# Mutating an antibody Fv against a Hyphomonas DUF3768 protein

The starting design is an antibody Fv modelled against a DUF3768 domain-containing protein from Hyphomonas, possibly just one domain of that protein.

Target sequence: MPLTAVPVASRTNKEAKPMTNPTANIIASQNDAFRQCIASNLATETQPKAPDGMVVMTQRVSTLDIAEQVSLLLVVRNYSSFDLDNDPHGERDFGAIDLHGAKWFWKIDYYANGNCDSGSEDPSDPAKCYRVLTIMHASEY

Starting design: VH: QVQLVQSGAEVAKPGTSVKLSCKASGYTFTHYNIQWVKQRPGQGLEWIGTIKPERDKAGYAQKFQGKATLTADKSSKTVYMHLSSLASEDSAVYYCARYGFSDKSRQYYWGQGTSVTVSS VL: DIVMTQSHLSMSTSLGDPVSITCKASQDISNKLAWYQQKPGQSPRRLIYSASNRVIGVPDRFTGSGAGTDFTFTISSVQAEDLAVYYCQQLSSSPGTFGGGTKLEIK

Structure prediction before any mutation:
Amino acid sequence: MPLTAVPVASRTNKEAKPMTNPTANIIASQNDAFRQCIASNLATETQPKAPDGMVVMTQRVSTLDIAEQVSLLLVVRNYSSFDLDNDPHGERDFGAIDLHGAKWFWKIDYYANGNCDSGSEDPSDPAKCYRVLTIMHASEY
Amino acid sequence: QVQLVQSGAEVAKPGTSVKLSCKASGYTFTHYNIQWVKQRPGQGLEWIGTIKPERDKAGYAQKFQGKATLTADKSSKTVYMHLSSLASEDSAVYYCARYGFSDKSRQYYWGQGTSVTVSS
Amino acid sequence: DIVMTQSHLSMSTSLGDPVSITCKASQDISNKLAWYQQKPGQSPRRLIYSASNRVIGVPDRFTGSGAGTDFTFTISSVQAEDLAVYYCQQLSSSPGTFGGGTKLEIK
Repeated sequence: MPLTAVPVASRTNKEAKPMTNPTANIIASQNDAFRQCIASNLATETQPKAPDGMVVMTQRVSTLDIAEQVSLLLVVRNYSSFDLDNDPHGERDFGAIDLHGAKWFWKIDYYANGNCDSGSEDPSDPAKCYRVLTIMHASEY
Repeated sequence: QVQLVQSGAEVAKPGTSVKLSCKASGYTFTHYNIQWVKQRPGQGLEWIGTIKPERDKAGYAQKFQGKATLTADKSSKTVYMHLSSLASEDSAVYYCARYGFSDKSRQYYWGQGTSVTVSS
Repeated sequence: DIVMTQSHLSMSTSLGDPVSITCKASQDISNKLAWYQQKPGQSPRRLIYSASNRVIGVPDRFTGSGAGTDFTFTISSVQAEDLAVYYCQQLSSSPGTFGGGTKLEIK
């Protein structure tokens, strides 16, 4: 069976924040930086440090041939099709891709550390956030 | 196919509250956000907020913070909007809507609307 | 909040004539704009997304153009069933504000 990221930490849902705020912009920039390191041979040369984390591919993604996997990873890396329909909280943490005759999703989850036992208290603080990017077939979501 | 069926009309007194529902069918409920829109009689559309059912995560326009509360029930595939401290300006038709995700299905599916009348 | 301005509250046109409805954003929204049609007594219907892309099933006579702050929605040959109010909506930043609407009347 595919490895699914550890349980996603629930954010407080009682006190809704404004849809756009400075913290969301910081998180979004960090998420962009994190994705830009996917399949990169040059990440350590000219870049500021990437946020800590890992990339997980589910079983359906893993059964693609290597060329198809690379194509999907590059589309995720370069994903920029955000608007209020798919990114209403402004974190740029989710996207949908039509590729190889199928629909794929990617998402970023925020954990306190690499043990992935609990959610991040503040995803915008690099010292308090370990990211897990999951790339999956839509049926696995 | 994709349907959003909203609860029936409400008549309420000022200062009370009302809870509107929007039941989804014909798609995987957790895959799509649901947005809410207000339309006062003879007036334009006003965006209230959105909810991501997968995470039960809601966000609101500043104007509606404290006024509207969005929740989702995955087992019944239903989103709820609670309107508190009702006043005359809350009299409107309220729509729920779901957007398309992929480039070919960027359709926007609307509920039929729920009329709320606040009368004193 | 980003203000969306539709400068005409209503417009009258004749069957078969073209008509254009404009929408101006208070700041750059790139192409993050949708157009909606609302016929009397009905829920809104999205016609255009990303400024210029027609939703599947929307007739070719409906087109959208523009980027940045200035957007135009055009009906190339107005039909009787096009009697409606037309709204723009920005999808660049929260809240997803709508324009005030432009009522199209058929004379």

All structures and binding changes here come from calculation, not experiment. Binder residues are marked HC (heavy chain) or LC (light chain), and unmarked residues belong to the target. Numbering is sequential along each chain and follows no antibody scheme.

The Fv sits mainly over an acidic target loop running from Phe82 to Glu91. LC Leu91 lies along Asp83, Leu84 and Asp85, with a backbone hydrogen bond to Leu84, while HC Tyr99 rests on Asp85 and Asn86. Salt bridges join LC Arg46 to Asp85, HC Arg106 to Asp83, HC Lys57 to Glu91 and HC Arg55 to Asp93. Nearby, HC Phe101 reaches the strand residues Phe94 and Phe105, HC Thr50 meets Met19 and Pro88, and HC His31 touches the terminal Tyr141.

## LC Ser92→Lys

LC Ser92→Lys leaves predicted binding essentially unchanged. This CDR-L3 position only grazes Leu84 with either side chain, and the added charge finds no partner. The candidate is set aside.

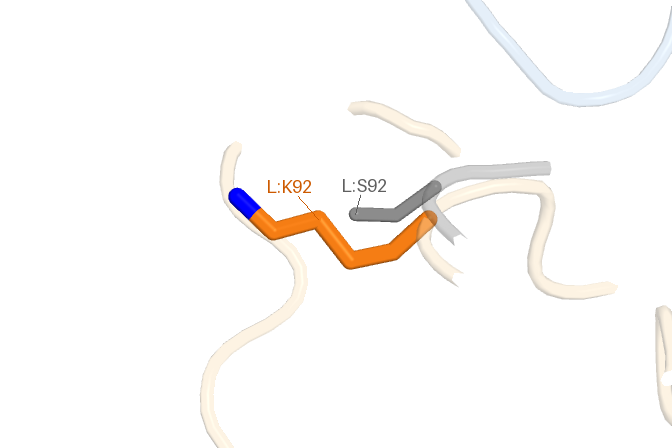
LC Ser92→Lys, with no target residue near enough to draw; close-ups show the old side chain in gray, the new one in orange and target residues in blue. The close-ups each come from a single predicted structure, whose polar contacts are dashed; a bond that most other predictions lack is treated as absent in the text.

## LC Leu91→Lys

The calculation shows no real preference for LC Leu91→Lys, so leucine stays. Lysine keeps the backbone hydrogen bond to Leu84 and adds a salt bridge with Asp85, but gives up packing against Asp83. As the pose shifts, HC His31 and HC Asn33 gain contacts while HC Trp47 leaves Met19. These gains and losses may simply cancel.

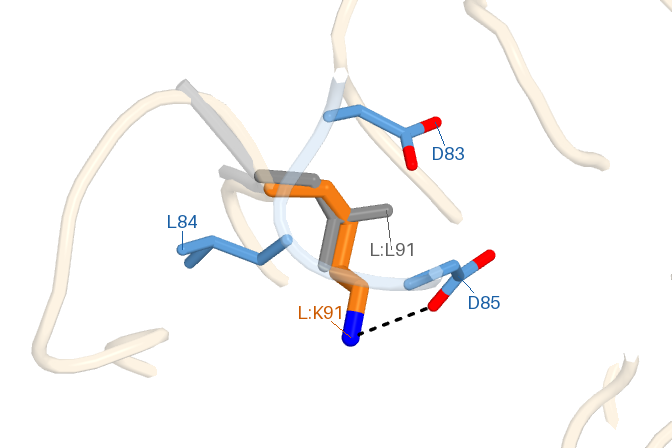
LC Leu91→Lys beside Asp83, Leu84 and Asp85.

## HC Tyr99→Lys

Predicted affinity decreases with HC Tyr99→Lys, and the mutation is dropped. The CDR-H3 tyrosine lies against Asp85 and Asn86 and hydrogen-bonds to the Asp85 backbone. The lysine candidate has no reliable pose, so its contacts are unknown, but a flexible chain is plausibly a poor substitute for a flat ring.

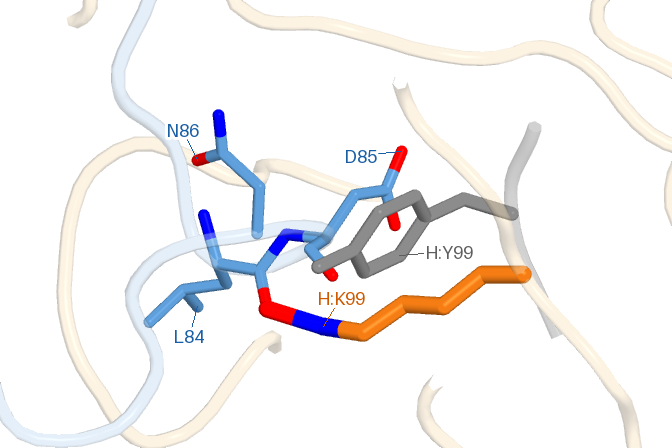
HC Tyr99→Lys with Leu84, Asp85 and Asn86.

## HC Thr30→Ile

With HC Thr30→Ile, predicted binding stays about the same. Both residues only brush Tyr141 from CDR-H1, so the extra hydrophobic surface probably has little to bury against. The starting design remains the best design so far.

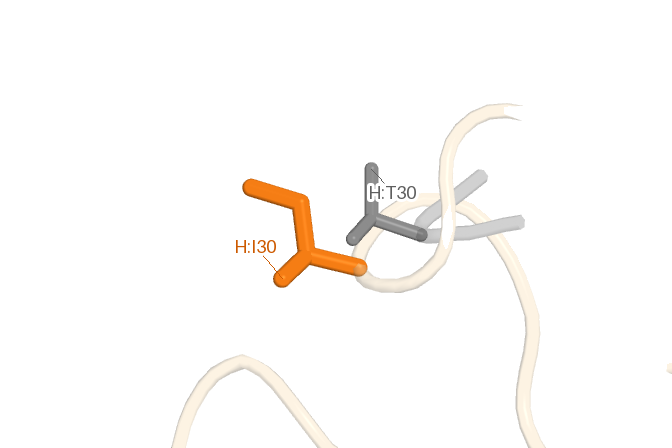
HC Thr30→Ile, with no target residue close enough to show.

## HC Thr50→Pro

HC Thr50→Pro is strongly favored by the calculation. Threonine at this CDR-H2 position contacts Met19 and Pro88, whereas proline sits against Pro88 and His89. HC Asn33 now also reaches Pro88. The compact, nonpolar ring likely fits the two target rings well and lets its neighbor settle against the loop. This becomes the best design so far.

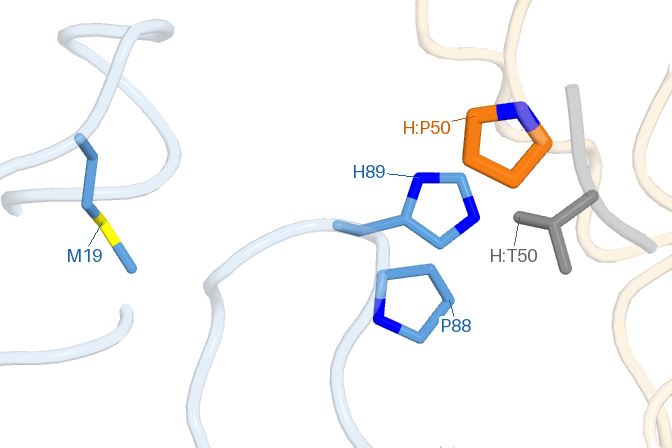
HC Thr50→Pro near Met19, Pro88 and His89.

## HC Tyr99→Arg

The HC Tyr99→Arg candidate is predicted to bind worse and is discarded. Tyrosine packs against Asp85. Arginine contacts both Leu84 and Asp85, hydrogen-bonds to the Leu84 backbone and forms a salt bridge with Asp85, so the contacts alone do not explain the loss. Together with the lysine result, it suggests that a neutral aromatic ring suits this spot better than a cation, which is costly to strip of water.

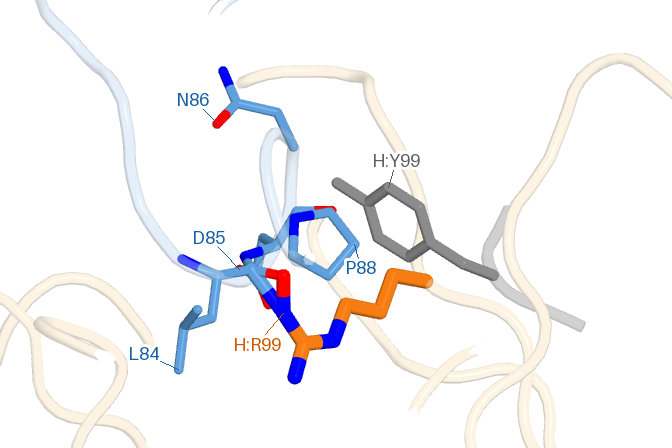
HC Tyr99→Arg with Leu84, Asp85, Asn86 and Pro88.

## HC Lys52→Asn

Predicted binding is improved by HC Lys52→Asn. Lysine hardly reaches His89, while the shorter, neutral asparagine packs against it. The pose adjusts and HC Lys57 loses its own packing on His89. A small amide may fit the imidazole more snugly than a long, charged chain. The mutation joins HC Pro50 in the best design so far.

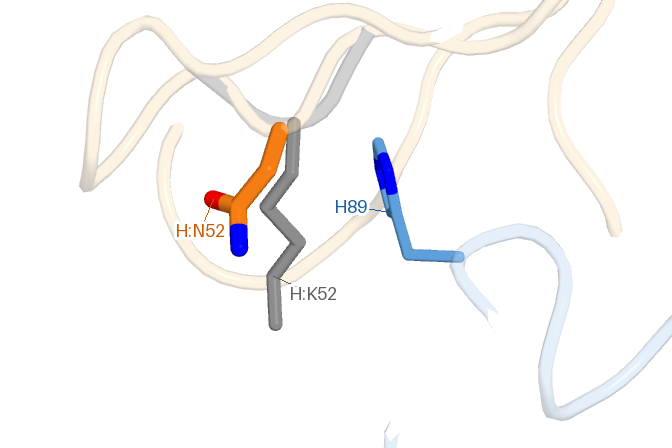
HC Lys52→Asn next to His89.

## HC Tyr108→Thr

HC Tyr108→Thr sharply reduces predicted binding and is not kept. In the best design so far, this CDR-H3 tyrosine lies against Asp85 and hydrogen-bonds to it. Threonine also has a hydroxyl but is presumably too short, as it makes no lasting target contact. The pose moves, LC Leu91 loses its packing on Asp85, and gains at His89, Ala96 and Asp83 do not compensate.

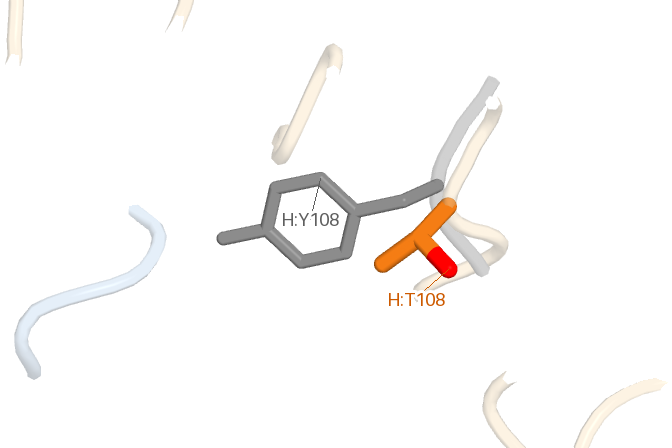
HC Tyr108→Thr, with the old binder overlaid on the new pose and no target residue near enough to draw.

## HC Pro50→Tyr

The calculation strongly disfavors HC Pro50→Tyr, so proline stays. Tyrosine still touches Pro88 and His89, but the pose shifts and its neighbors suffer. HC Asn33 loses its packing on Pro88 and its hydrogen bond to His89, and HC Asn52 also leaves His89. The larger ring probably crowds them out, and a salt bridge from HC Arg55 to Asp93 does not make up for it.

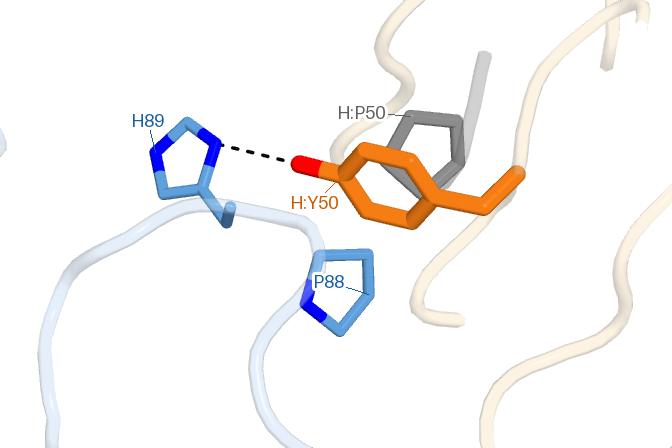
HC Pro50→Tyr against Pro88 and His89.

## HC Lys57→Arg

With HC Lys57→Arg, predicted affinity decreases. The CDR-H2 lysine by now only skims Asn21, His89 and Glu91, whereas arginine forms a salt bridge with Glu91. In the shifted pose, HC Arg55 gains bonds to Asp93 and the Ile108 backbone, while HC Phe101 leaves Asn86. These changes offer no clear reason for the decline. Lysine is retained.

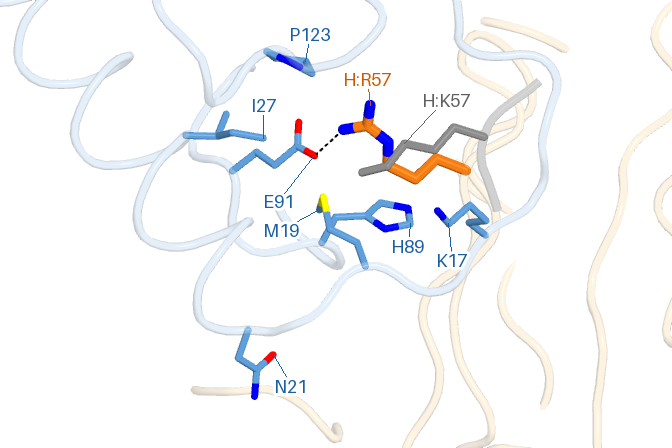
HC Lys57→Arg among Lys17, Met19, Asn21, Ile27, His89, Glu91 and Pro123.

## HC Asn52→Thr

HC Asn52→Thr is disfavored by the calculation and goes no further. Threonine trades packing against His89 for a hydrogen bond to it, and the pose moves. HC Asn33 loses its own bond to His89, HC Arg55 its salt bridge with Glu91, and HC His31 its backbone bond to Tyr141. New packing by HC His31 and HC Glu54 apparently falls short of replacing that network.

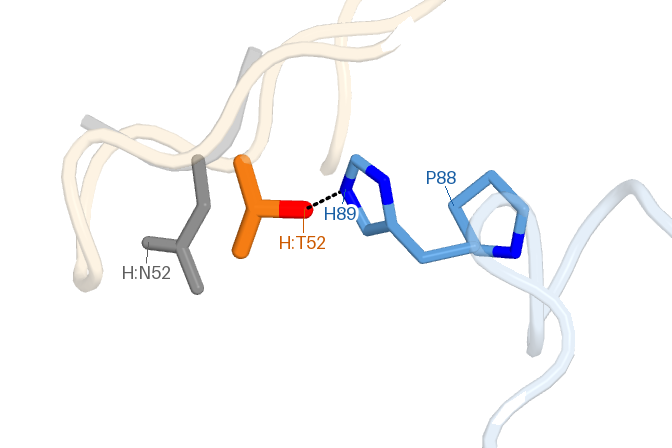
HC Asn52→Thr with Pro88 and His89, the old binder overlaid on the new pose.

## HC Phe101→Val

Predicted affinity increases with HC Phe101→Val. Phenylalanine at this CDR-H3 position contacts Asn86, Phe94 and Phe105. Valine keeps both aromatic partners, and after a shift in pose HC Tyr99 takes over the packing on Asn86. The smaller hydrophobic side chain may let the loop seat more comfortably. The mutation is added to the best design so far.

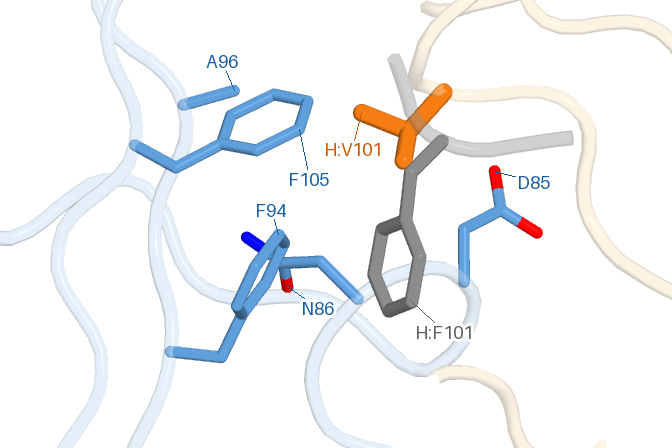
HC Phe101→Val with Asp85, Asn86, Phe94, Ala96 and Phe105.

## HC Pro50→Thr

The reversion HC Pro50→Thr is predicted to bind much worse. Proline rests against Pro88 and His89, while the threonine candidate gives no trustworthy pose to inspect. The later mutations evidently have not made proline dispensable, and it stays.

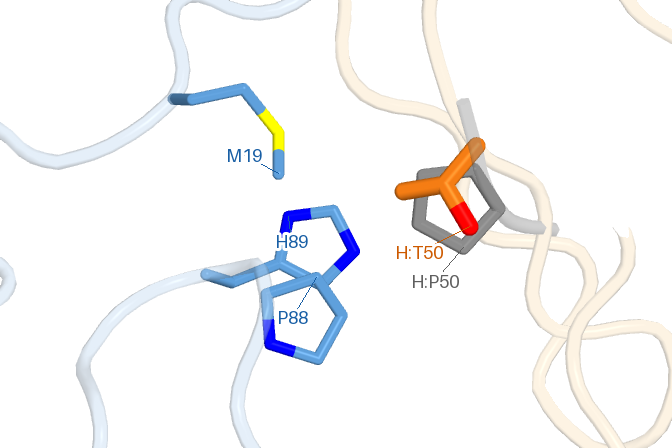
HC Pro50→Thr near Met19, Pro88 and His89.

## LC Ser92→Thr

LC Ser92→Thr makes no appreciable difference to predicted binding. The pose shifts, but threonine, like serine and lysine, only skims Leu84. Serine is kept.

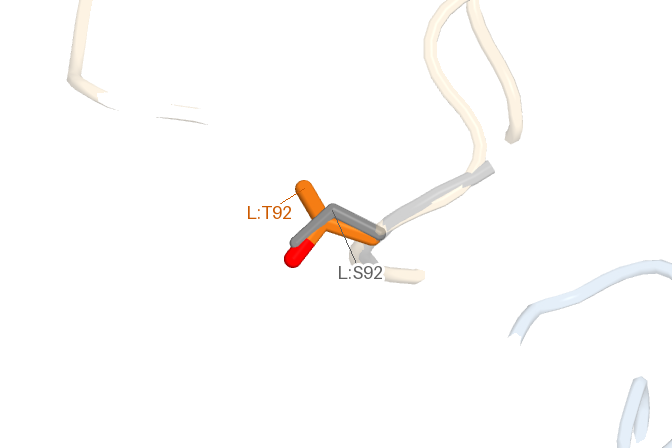
LC Ser92→Thr, with no target residue within drawing range.

## LC Ser93→Tyr

Predicted binding is also about unchanged with LC Ser93→Tyr. Despite its size, tyrosine makes no more than serine's glancing contact with Leu84 from CDR-L3. LC Lys32 gains packing on Asp83 without evident benefit, and the mutation is not carried forward.

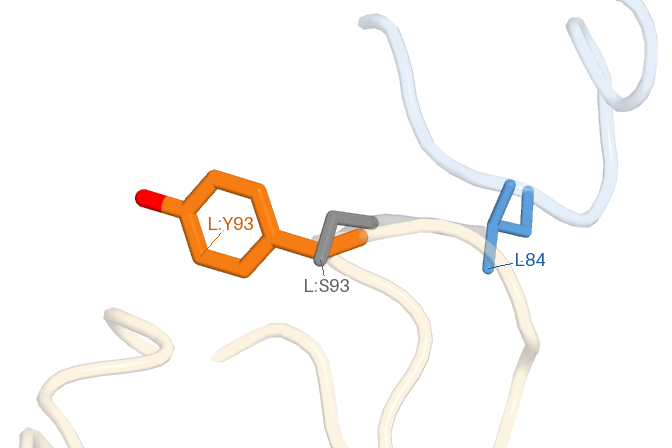
LC Ser93→Tyr beside Leu84.

## The resulting design

The best design overall combines HC Thr50→Pro, HC Lys52→Asn and HC Phe101→Val. It is predicted to bind far better than the start, and its interface is modelled with confidence.

Final design: VH: QVQLVQSGAEVAKPGTSVKLSCKASGYTFTHYNIQWVKQRPGQGLEWIGPINPERDKAGYAQKFQGKATLTADKSSKTVYMHLSSLASEDSAVYYCARYGVSDKSRQYYWGQGTSVTVSS VL: DIVMTQSHLSMSTSLGDPVSITCKASQDISNKLAWYQQKPGQSPRRLIYSASNRVIGVPDRFTGSGAGTDFTFTISSVQAEDLAVYYCQQLSSSPGTFGGGTKLEIK

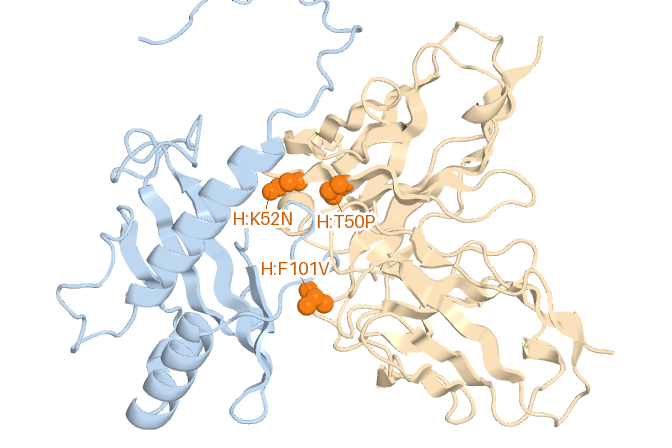
The whole final complex, with the target in pale blue, the binder in pale orange and side chains that differ from the start as orange spheres.

## What this target wants from a binder

The predictions favor a close fit around the target's acidic loop. At Pro88 and His89, they favor compact, neutral side chains: HC Pro50 and HC Asn52, supported by HC Asn33. Around Asp85, they favor the rings of HC Tyr99 and HC Tyr108, the latter also supplying a hydrogen bond. LC Arg46 provides the countercharge, and LC Leu91 holds the Leu84 backbone, a bond that lysine can also make. On Phe94 and Phe105, the modest hydrophobic bulk of HC Val101 is preferred to phenylalanine.

The model also has HC His31 and HC Tyr32 on Tyr141, HC Arg55 paired with Glu91, and HC Glu54 paired with Lys107 though close to the like-charged Asp109. None of these binder residues was mutated, so their contributions are untested.

The calculations argue against tyrosine or threonine at HC 50, lysine or threonine at HC 52, and shortening HC Tyr108 to threonine. They also discourage chasing the acidic surface with cations, since new salt bridges from HC 99, HC 57 and LC 91 bring no predicted gain. The mutations tried at the fringe positions HC 30, LC 92 and LC 93 make little predicted difference.